A helical minibinder against a heavy-metal-associated domain

The starting design is a 78-residue minibinder that lays its second and third helices against a heavy-metal-associated domain-containing protein from Gammaproteobacteria. Every structure and binding outcome described here is computed, not measured.

Target: MQANFEIQNMKCMGCVSAVKKAVEALDGVTAVEVDLEGGKATVSGDFDPEQVARVITEAGYPAKVAG

Starting design: GRYPASYVRREVLEADRRIRGSGVPASFVRDFRHFKDWVFEQLGEEEEIEEELFRLIMRELRSFMRELEMLLRLIALQ

Co-folded model of the target and the binder:
């Protein structure tokens, strides 16, 4: 599956790296693409989208599952 | 162009020392820590780096330092 997320407060490539690492640590995630300027991420694999949003938020970057 | 990785390491570490213990918000410290970790990951053990990477790192570092200066002035006014 593939899901999109809206992410706030990412300001630099370090933020992007932190988001990628947090999401990649979840079982079932196969790919993470982050768009810094757009404030978005696209995640592929077999996962619970609400868990992904929580993990990104807990890393410091408020996130929601996008429509 | 090619640029010394040692210069980048030194500049980022000096900024880190200024930021730690400065009293700025925890979110700023966290974001800088993520930036520092990312920079060192990009540099690895290289002695020189490509111009594109150098310019990106220095642009982001300058942005952090401008924000730091602003936050410190706001704290001083309180």
């Amino acid at each position: 599956m593939q899901a999109n997320f809206e992410i706030q407060n990412m300001k630099c490539m370090g933020c992007v790296s932190a988001v990628k690492k947090a999401v990649e640590a979840l079982d079932g995630v196969t790919a993470v693409e982050v768009d810094l300027e757009g404030g978005k991420a696209t995640v592929s694999g077999d996962f619970d989208p609400e868990q992904v949003a929580r993990v990104i938020t807990e890393a410091g970057y408020p996130a929601k599952v996008a429509g | 162009g090619r640029y010394p990785a040692s210069y980048v390491r030194r500049e980022v570490l000096e900024a880190d020392r200024r930021i730690r213990g400065s009293g700025v918000p925890a979110s700023f410290v966290r974001d800088f820590r993520h930036f520092k970790d990312w920079v060192f990951e990009q540099l690895g053990e290289e002695e020189e780096i490509e111009e594109e990477l150098f310019r990106l790192i220095m642009r982001e570092l300058r942005s952090f330092m401008r924000e730091l200066e602003m936050l410190l002035r706001l704290i001083a006014l309180q």

From the binder's second helix, R30, D31, H34, F35, W38 and E41 reach the target's C12 loop, its helix running through M13 to K21, and its loop at G60 and Y61. From the third helix, E60, F64 and E67 meet target K11, C12 and M13. Each step changes binder residues in the reference, the best design so far, which is initially the starting design.

The first step is D31L+F35G+W38F. D31 hydrogen-bonds to target Y61, F35 rests on C12, and W38 covers M13, G14 and S17. With these changes, the predicted hold on the target loosens greatly. The binder can no longer be placed reliably. Losing a polar group and much aromatic surface at once is a plausible cause, though the effects cannot be separated.

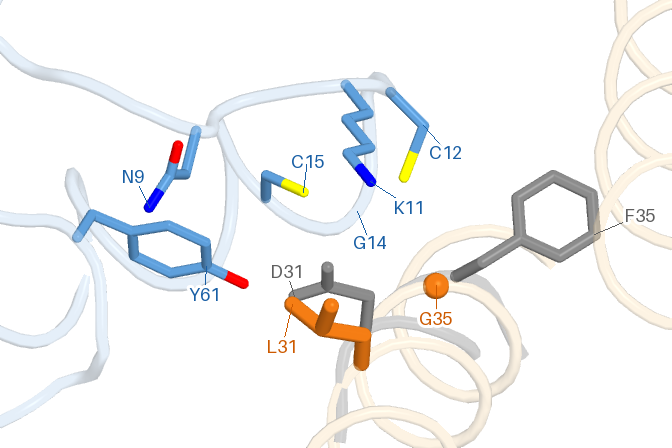
D31L and F35G overlaid on the earlier pose near K11, C12 and Y61, with old side chains gray, new ones orange and target residues blue. Here and below, any dashes link polar atoms that lie close in one sampled model; the text counts only contacts that most of the models share.

The next step, E41I, replaces the glutamate that forms a salt bridge with target K21. Our model suggests that it severely hinders recognition of the target. Isoleucine makes no lasting contact, probably because a short hydrocarbon branch offers nothing to the lysine's positive charge.

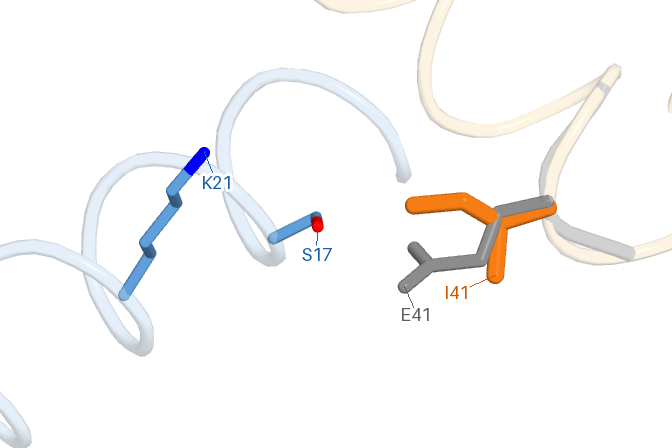
E41I beside target S17 and K21.

In H34E+F35M+E60A, the histidine being replaced lies against target G14, A18 and Y61 and hydrogen-bonds to Y61. F35 touches C12, while E60 touches C12 and M13 and hydrogen-bonds to the M13 backbone. The computed effect on binding is strongly detrimental. No dependable pose emerges. Two rings are gone and alanine's side chain cannot accept a hydrogen bond, and any of these losses might matter.

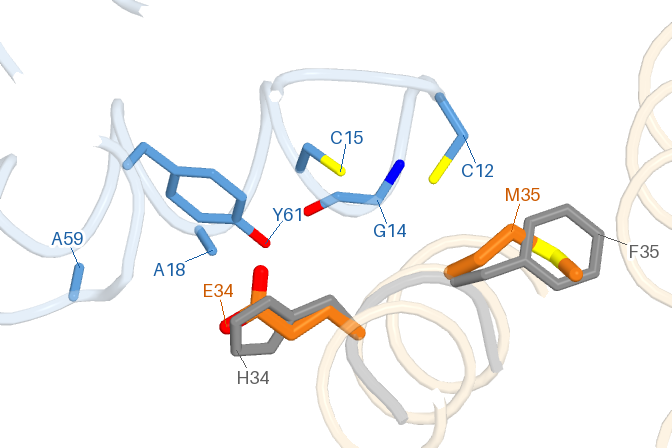
H34E and F35M overlaid on the earlier pose near target C12, G14, A18 and Y61.

E41L puts leucine in place of the partner of target K21. If this change is made, the binder is expected to bind much worse. Leucine, like isoleucine, finds no stable contact. Two differently branched side chains give the same result, which points to the missing carboxylate more than to shape.

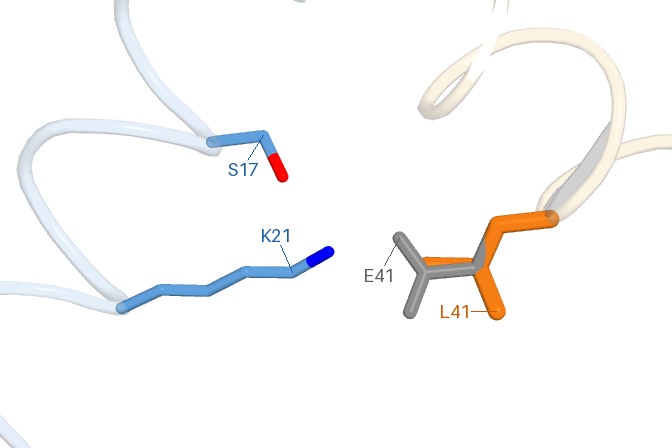
E41L beside target S17 and K21.

F35L exchanges the ring resting on target C12 for an aliphatic side chain. Here the change sharply lowers predicted binding. Leucine only grazes C12 and G14. Being hydrophobic is apparently not enough at this position, and the reach and flat face of phenylalanine may be what cover the cysteine.

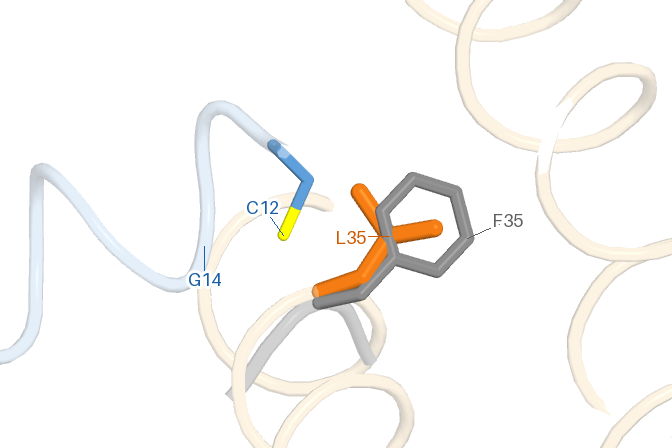
F35L beside target C12 and G14.

F35V+E41D+F64E alters both phenylalanines that touch target C12, along with the glutamate paired with K21. In comparison to the reference, this binder shows a large loss of predicted affinity. Its placement is uncertain. Valine is smaller still than leucine and may leave C12 uncovered, so the step cannot show whether the shorter aspartate would serve at position 41.

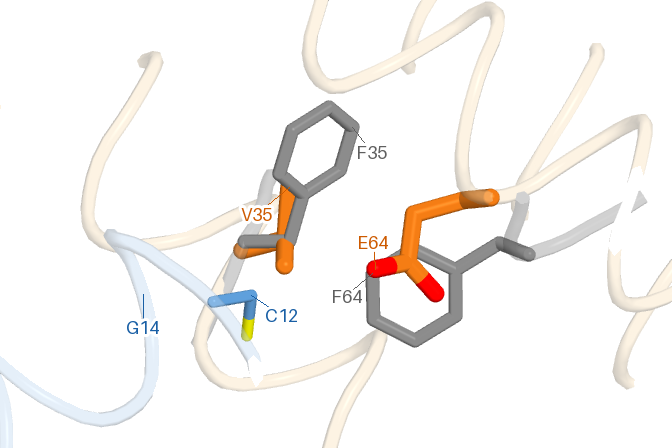
F35V and F64E near target C12 and G14.

E41Q+F64Y+E67F changes the residues that meet target K21, C12 and K11, respectively, the two glutamates through salt bridges. With this set, the modelled grip weakens greatly. No trustworthy arrangement is found. Both lysines lose their acidic partners, a likely cost, although the added hydroxyl at position 64 could also contribute.

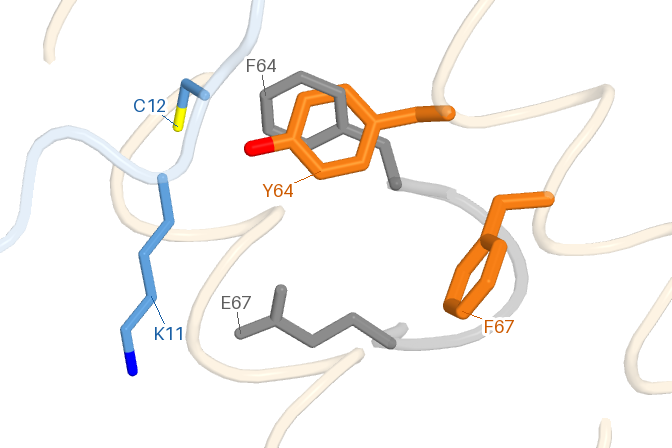
F64Y and E67F near target K11 and C12.

In R30H+W38Y+L56I, the original arginine leans on target G60, the tryptophan spans M13, G14 and S17, and the leucine just brushes M13. Our model suggests that the combination greatly impairs recognition. The pose is unresolved. Histidine has less reach than arginine and tyrosine less ring surface than tryptophan, but neither change can be blamed individually.

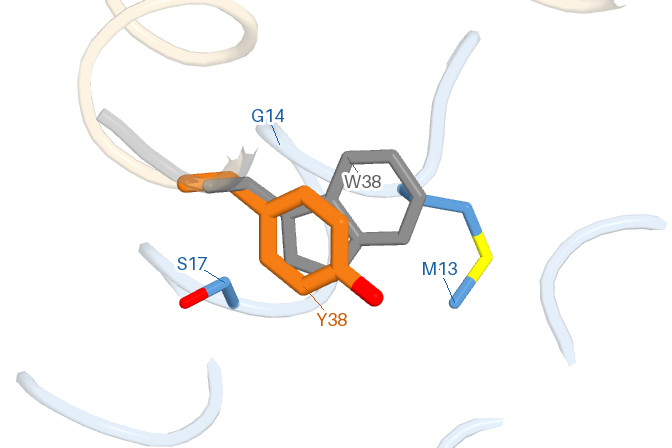
W38Y beside target M13, G14 and S17.

R30L changes only the arginine lying against target G60. Its predicted effect on binding is very unfavorable. Leucine makes slight contact with target A59 instead, and on the neighboring helix binder E60 stops resting against M13. The long arginine may therefore help set the angle at which the whole binder sits.

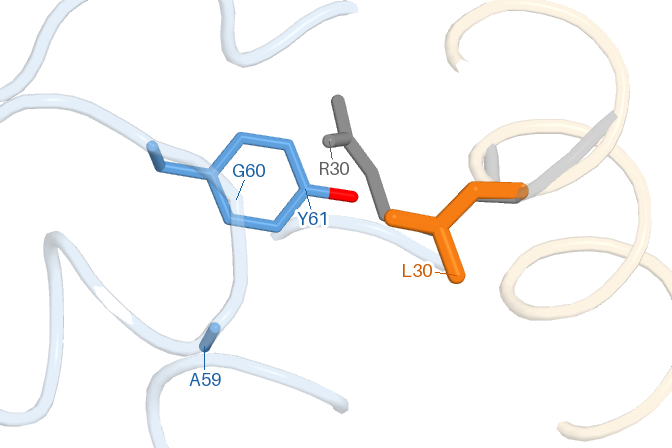
R30L beside target A59, G60 and Y61.

D16E+F64L+R66E changes F64, which touches target C12, and two residues with no regular target contact. If these changes are made, the binder is predicted to bind better, and this design becomes the reference. L64 lies against target K11, while E16 and E66 stay out of contact. Binder D31 now also touches K11 and forms a salt bridge with it. The smaller leucine may let the target loop settle differently, or the added negative charge may suit the lysines, but no variant isolates either effect.

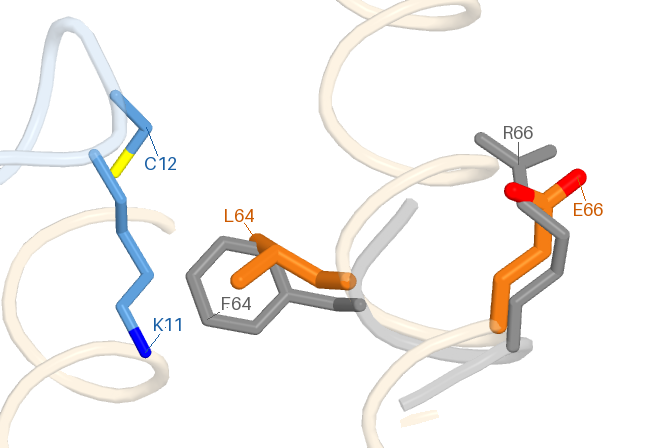
F64L and R66E near target K11 and C12.

D31L+E60K+L64I replaces the aspartate engaging target K11 and Y61, the glutamate held against C12 and M13, and the leucine beside K11. Here the changes lower computed binding steeply. The model cannot settle on a pose. One possible reason is that lysine cannot accept a hydrogen bond from the M13 backbone, and another is that two acids disappear from the vicinity of K11.

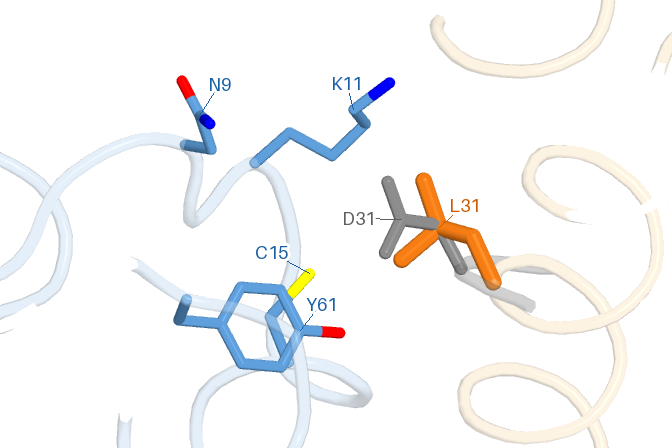
D31L overlaid on the earlier pose near target N9, K11, C15 and Y61.

G21R+Q42E+E60Q combines changes to a binder loop glycine and a helix glutamine, neither in steady contact, with a change to the glutamate at target C12 and M13. Compared with the reference, predicted affinity falls a long way. Yet Q60 keeps the same contacts, including the backbone hydrogen bond, and R21 and E42 gain none. The contacts do not explain the result, which might reflect lost charge at position 60 or lost freedom in the binder's loop.

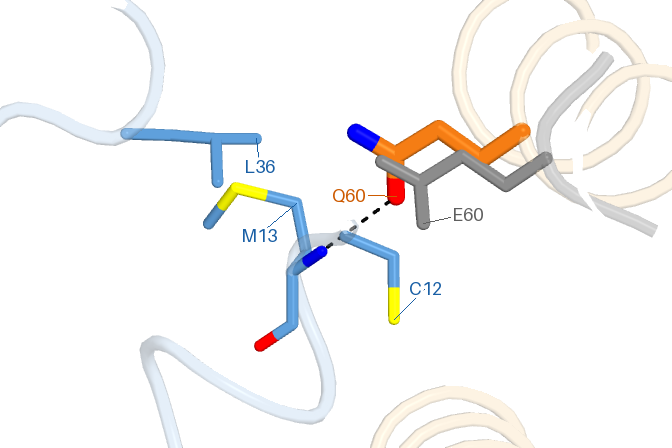
E60Q beside target C12, M13 and L36.

D31T replaces the aspartate that forms a salt bridge with target K11 and a hydrogen bond with Y61. With this change, the predicted hold tightens, and the design becomes the reference. Threonine only lightly touches K11, C12, C15 and Y61, and binder L64 no longer keeps a steady contact. The contacts alone do not account for the gain. Perhaps a small neutral side chain costs less to shield from water than a carboxylate, while binder E67 is available to pair with K11.

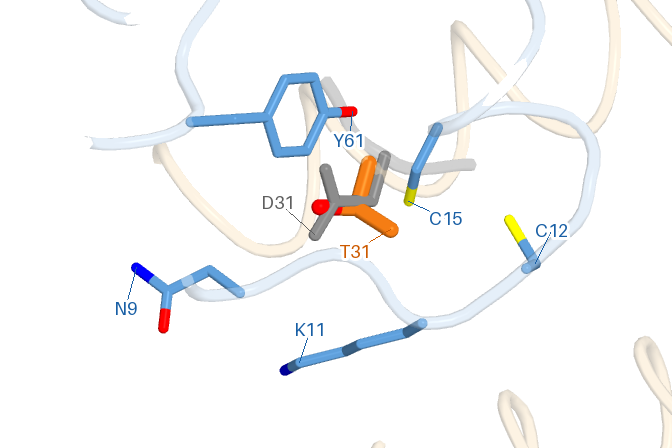
D31T among target K11, C12, C15 and Y61.

H34T+W38Y+E60W changes the histidine at target G14, A18 and Y61, the tryptophan over M13, G14 and S17, and the glutamate bonded to the M13 backbone. Our model suggests that together they badly hinder recognition. No credible pose remains. Smaller residues at 34 and 38 may leave the target helix uncovered, while tryptophan at 60 may crowd it.

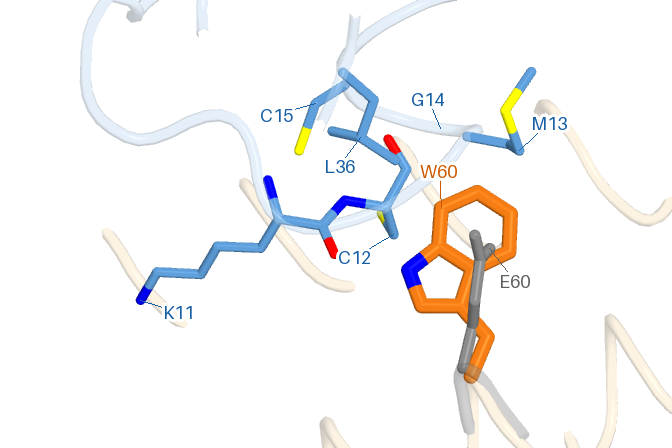
E60W overlaid on the earlier pose near target C12, M13, G14 and L36.

T31W+H34Y+E60N alters the threonine skimming target K11, C12, C15 and Y61, the histidine bonded to Y61, and the glutamate bonded to M13. The modelled effect on binding is highly detrimental. The binder's position is again in doubt. Two larger rings may not fit around Y61, and asparagine may be too short to reach the M13 backbone.

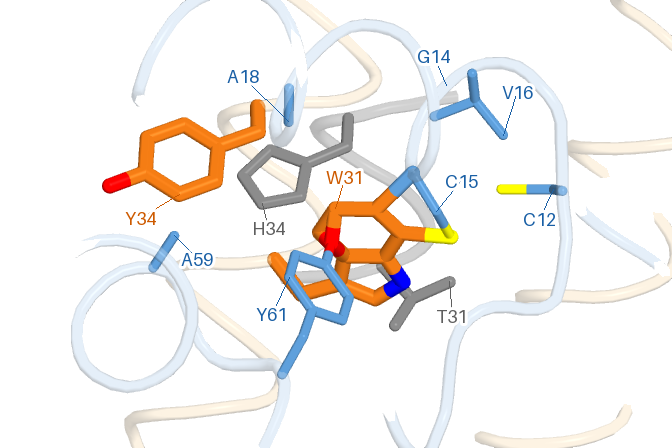
T31W and H34Y near target C12, C15, A18 and Y61.

T31D+E60Q+L64F changes the lightly touching threonine, the glutamate at target C12 and M13, and a leucine now without steady contact. If these changes are made, the binder is expected to bind far worse. D31 regains its bonds to K11 and Y61, and F64 touches K11 and C12. Q60 keeps its C12 contact and backbone hydrogen bond but no longer rests against M13. Two of the changes undo parts of earlier gains, so the glutamine cannot be singled out. Restored contacts evidently need not mean better predicted binding.

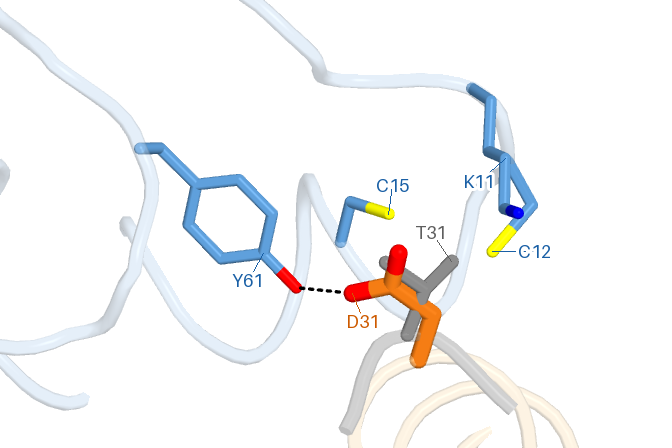
T31D beside target K11, C12, C15 and Y61.

The best design overall carries D16E+D31T+F64L+R66E. It is predicted to bind far better than the starting design, and its interface is modelled with confidence.

Final design: GRYPASYVRREVLEAERRIRGSGVPASFVRTFRHFKDWVFEQLGEEEEIEEELFRLIMRELRSLMEELEMLLRLIALQ

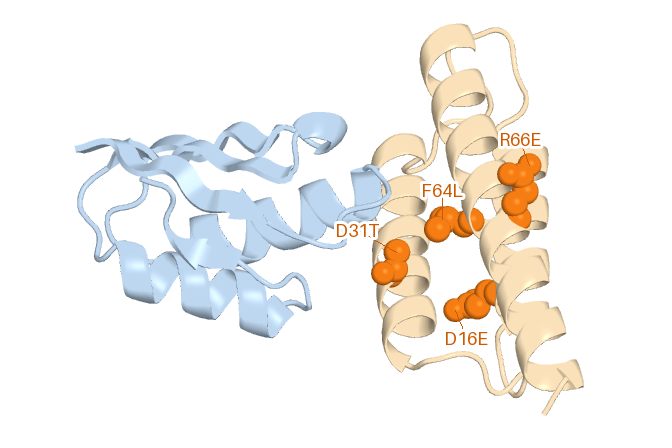
The whole final complex, with the target pale blue, the binder pale orange and side chains that differ from the start as orange spheres.

For this target, the predictions favor a binder with a long arginine at 30 against target G60, a phenylalanine at 35 over C12, and a glutamate at 41 opposite K21. Single changes support each of these, and they argue against leucine at any of the three or isoleucine at 41. At position 31, small neutral threonine is preferred to aspartate, despite the bonds given up.

The rest of the favored interface consists of binder H34, a polar ring at target G14, A18 and Y61; W38, a broad ring over M13, G14 and S17; E60, a hydrogen-bond acceptor for the M13 backbone; and E67, an acid for K11. Every variant altering these fares much worse in the model, though always with other changes present. Position 64 does not appear to need a ring. The predictions thus favor keeping aromatic cover around target C12 to G14 and an acid at each of the two lysines, and avoiding changes that shrink that cover or remove those charges.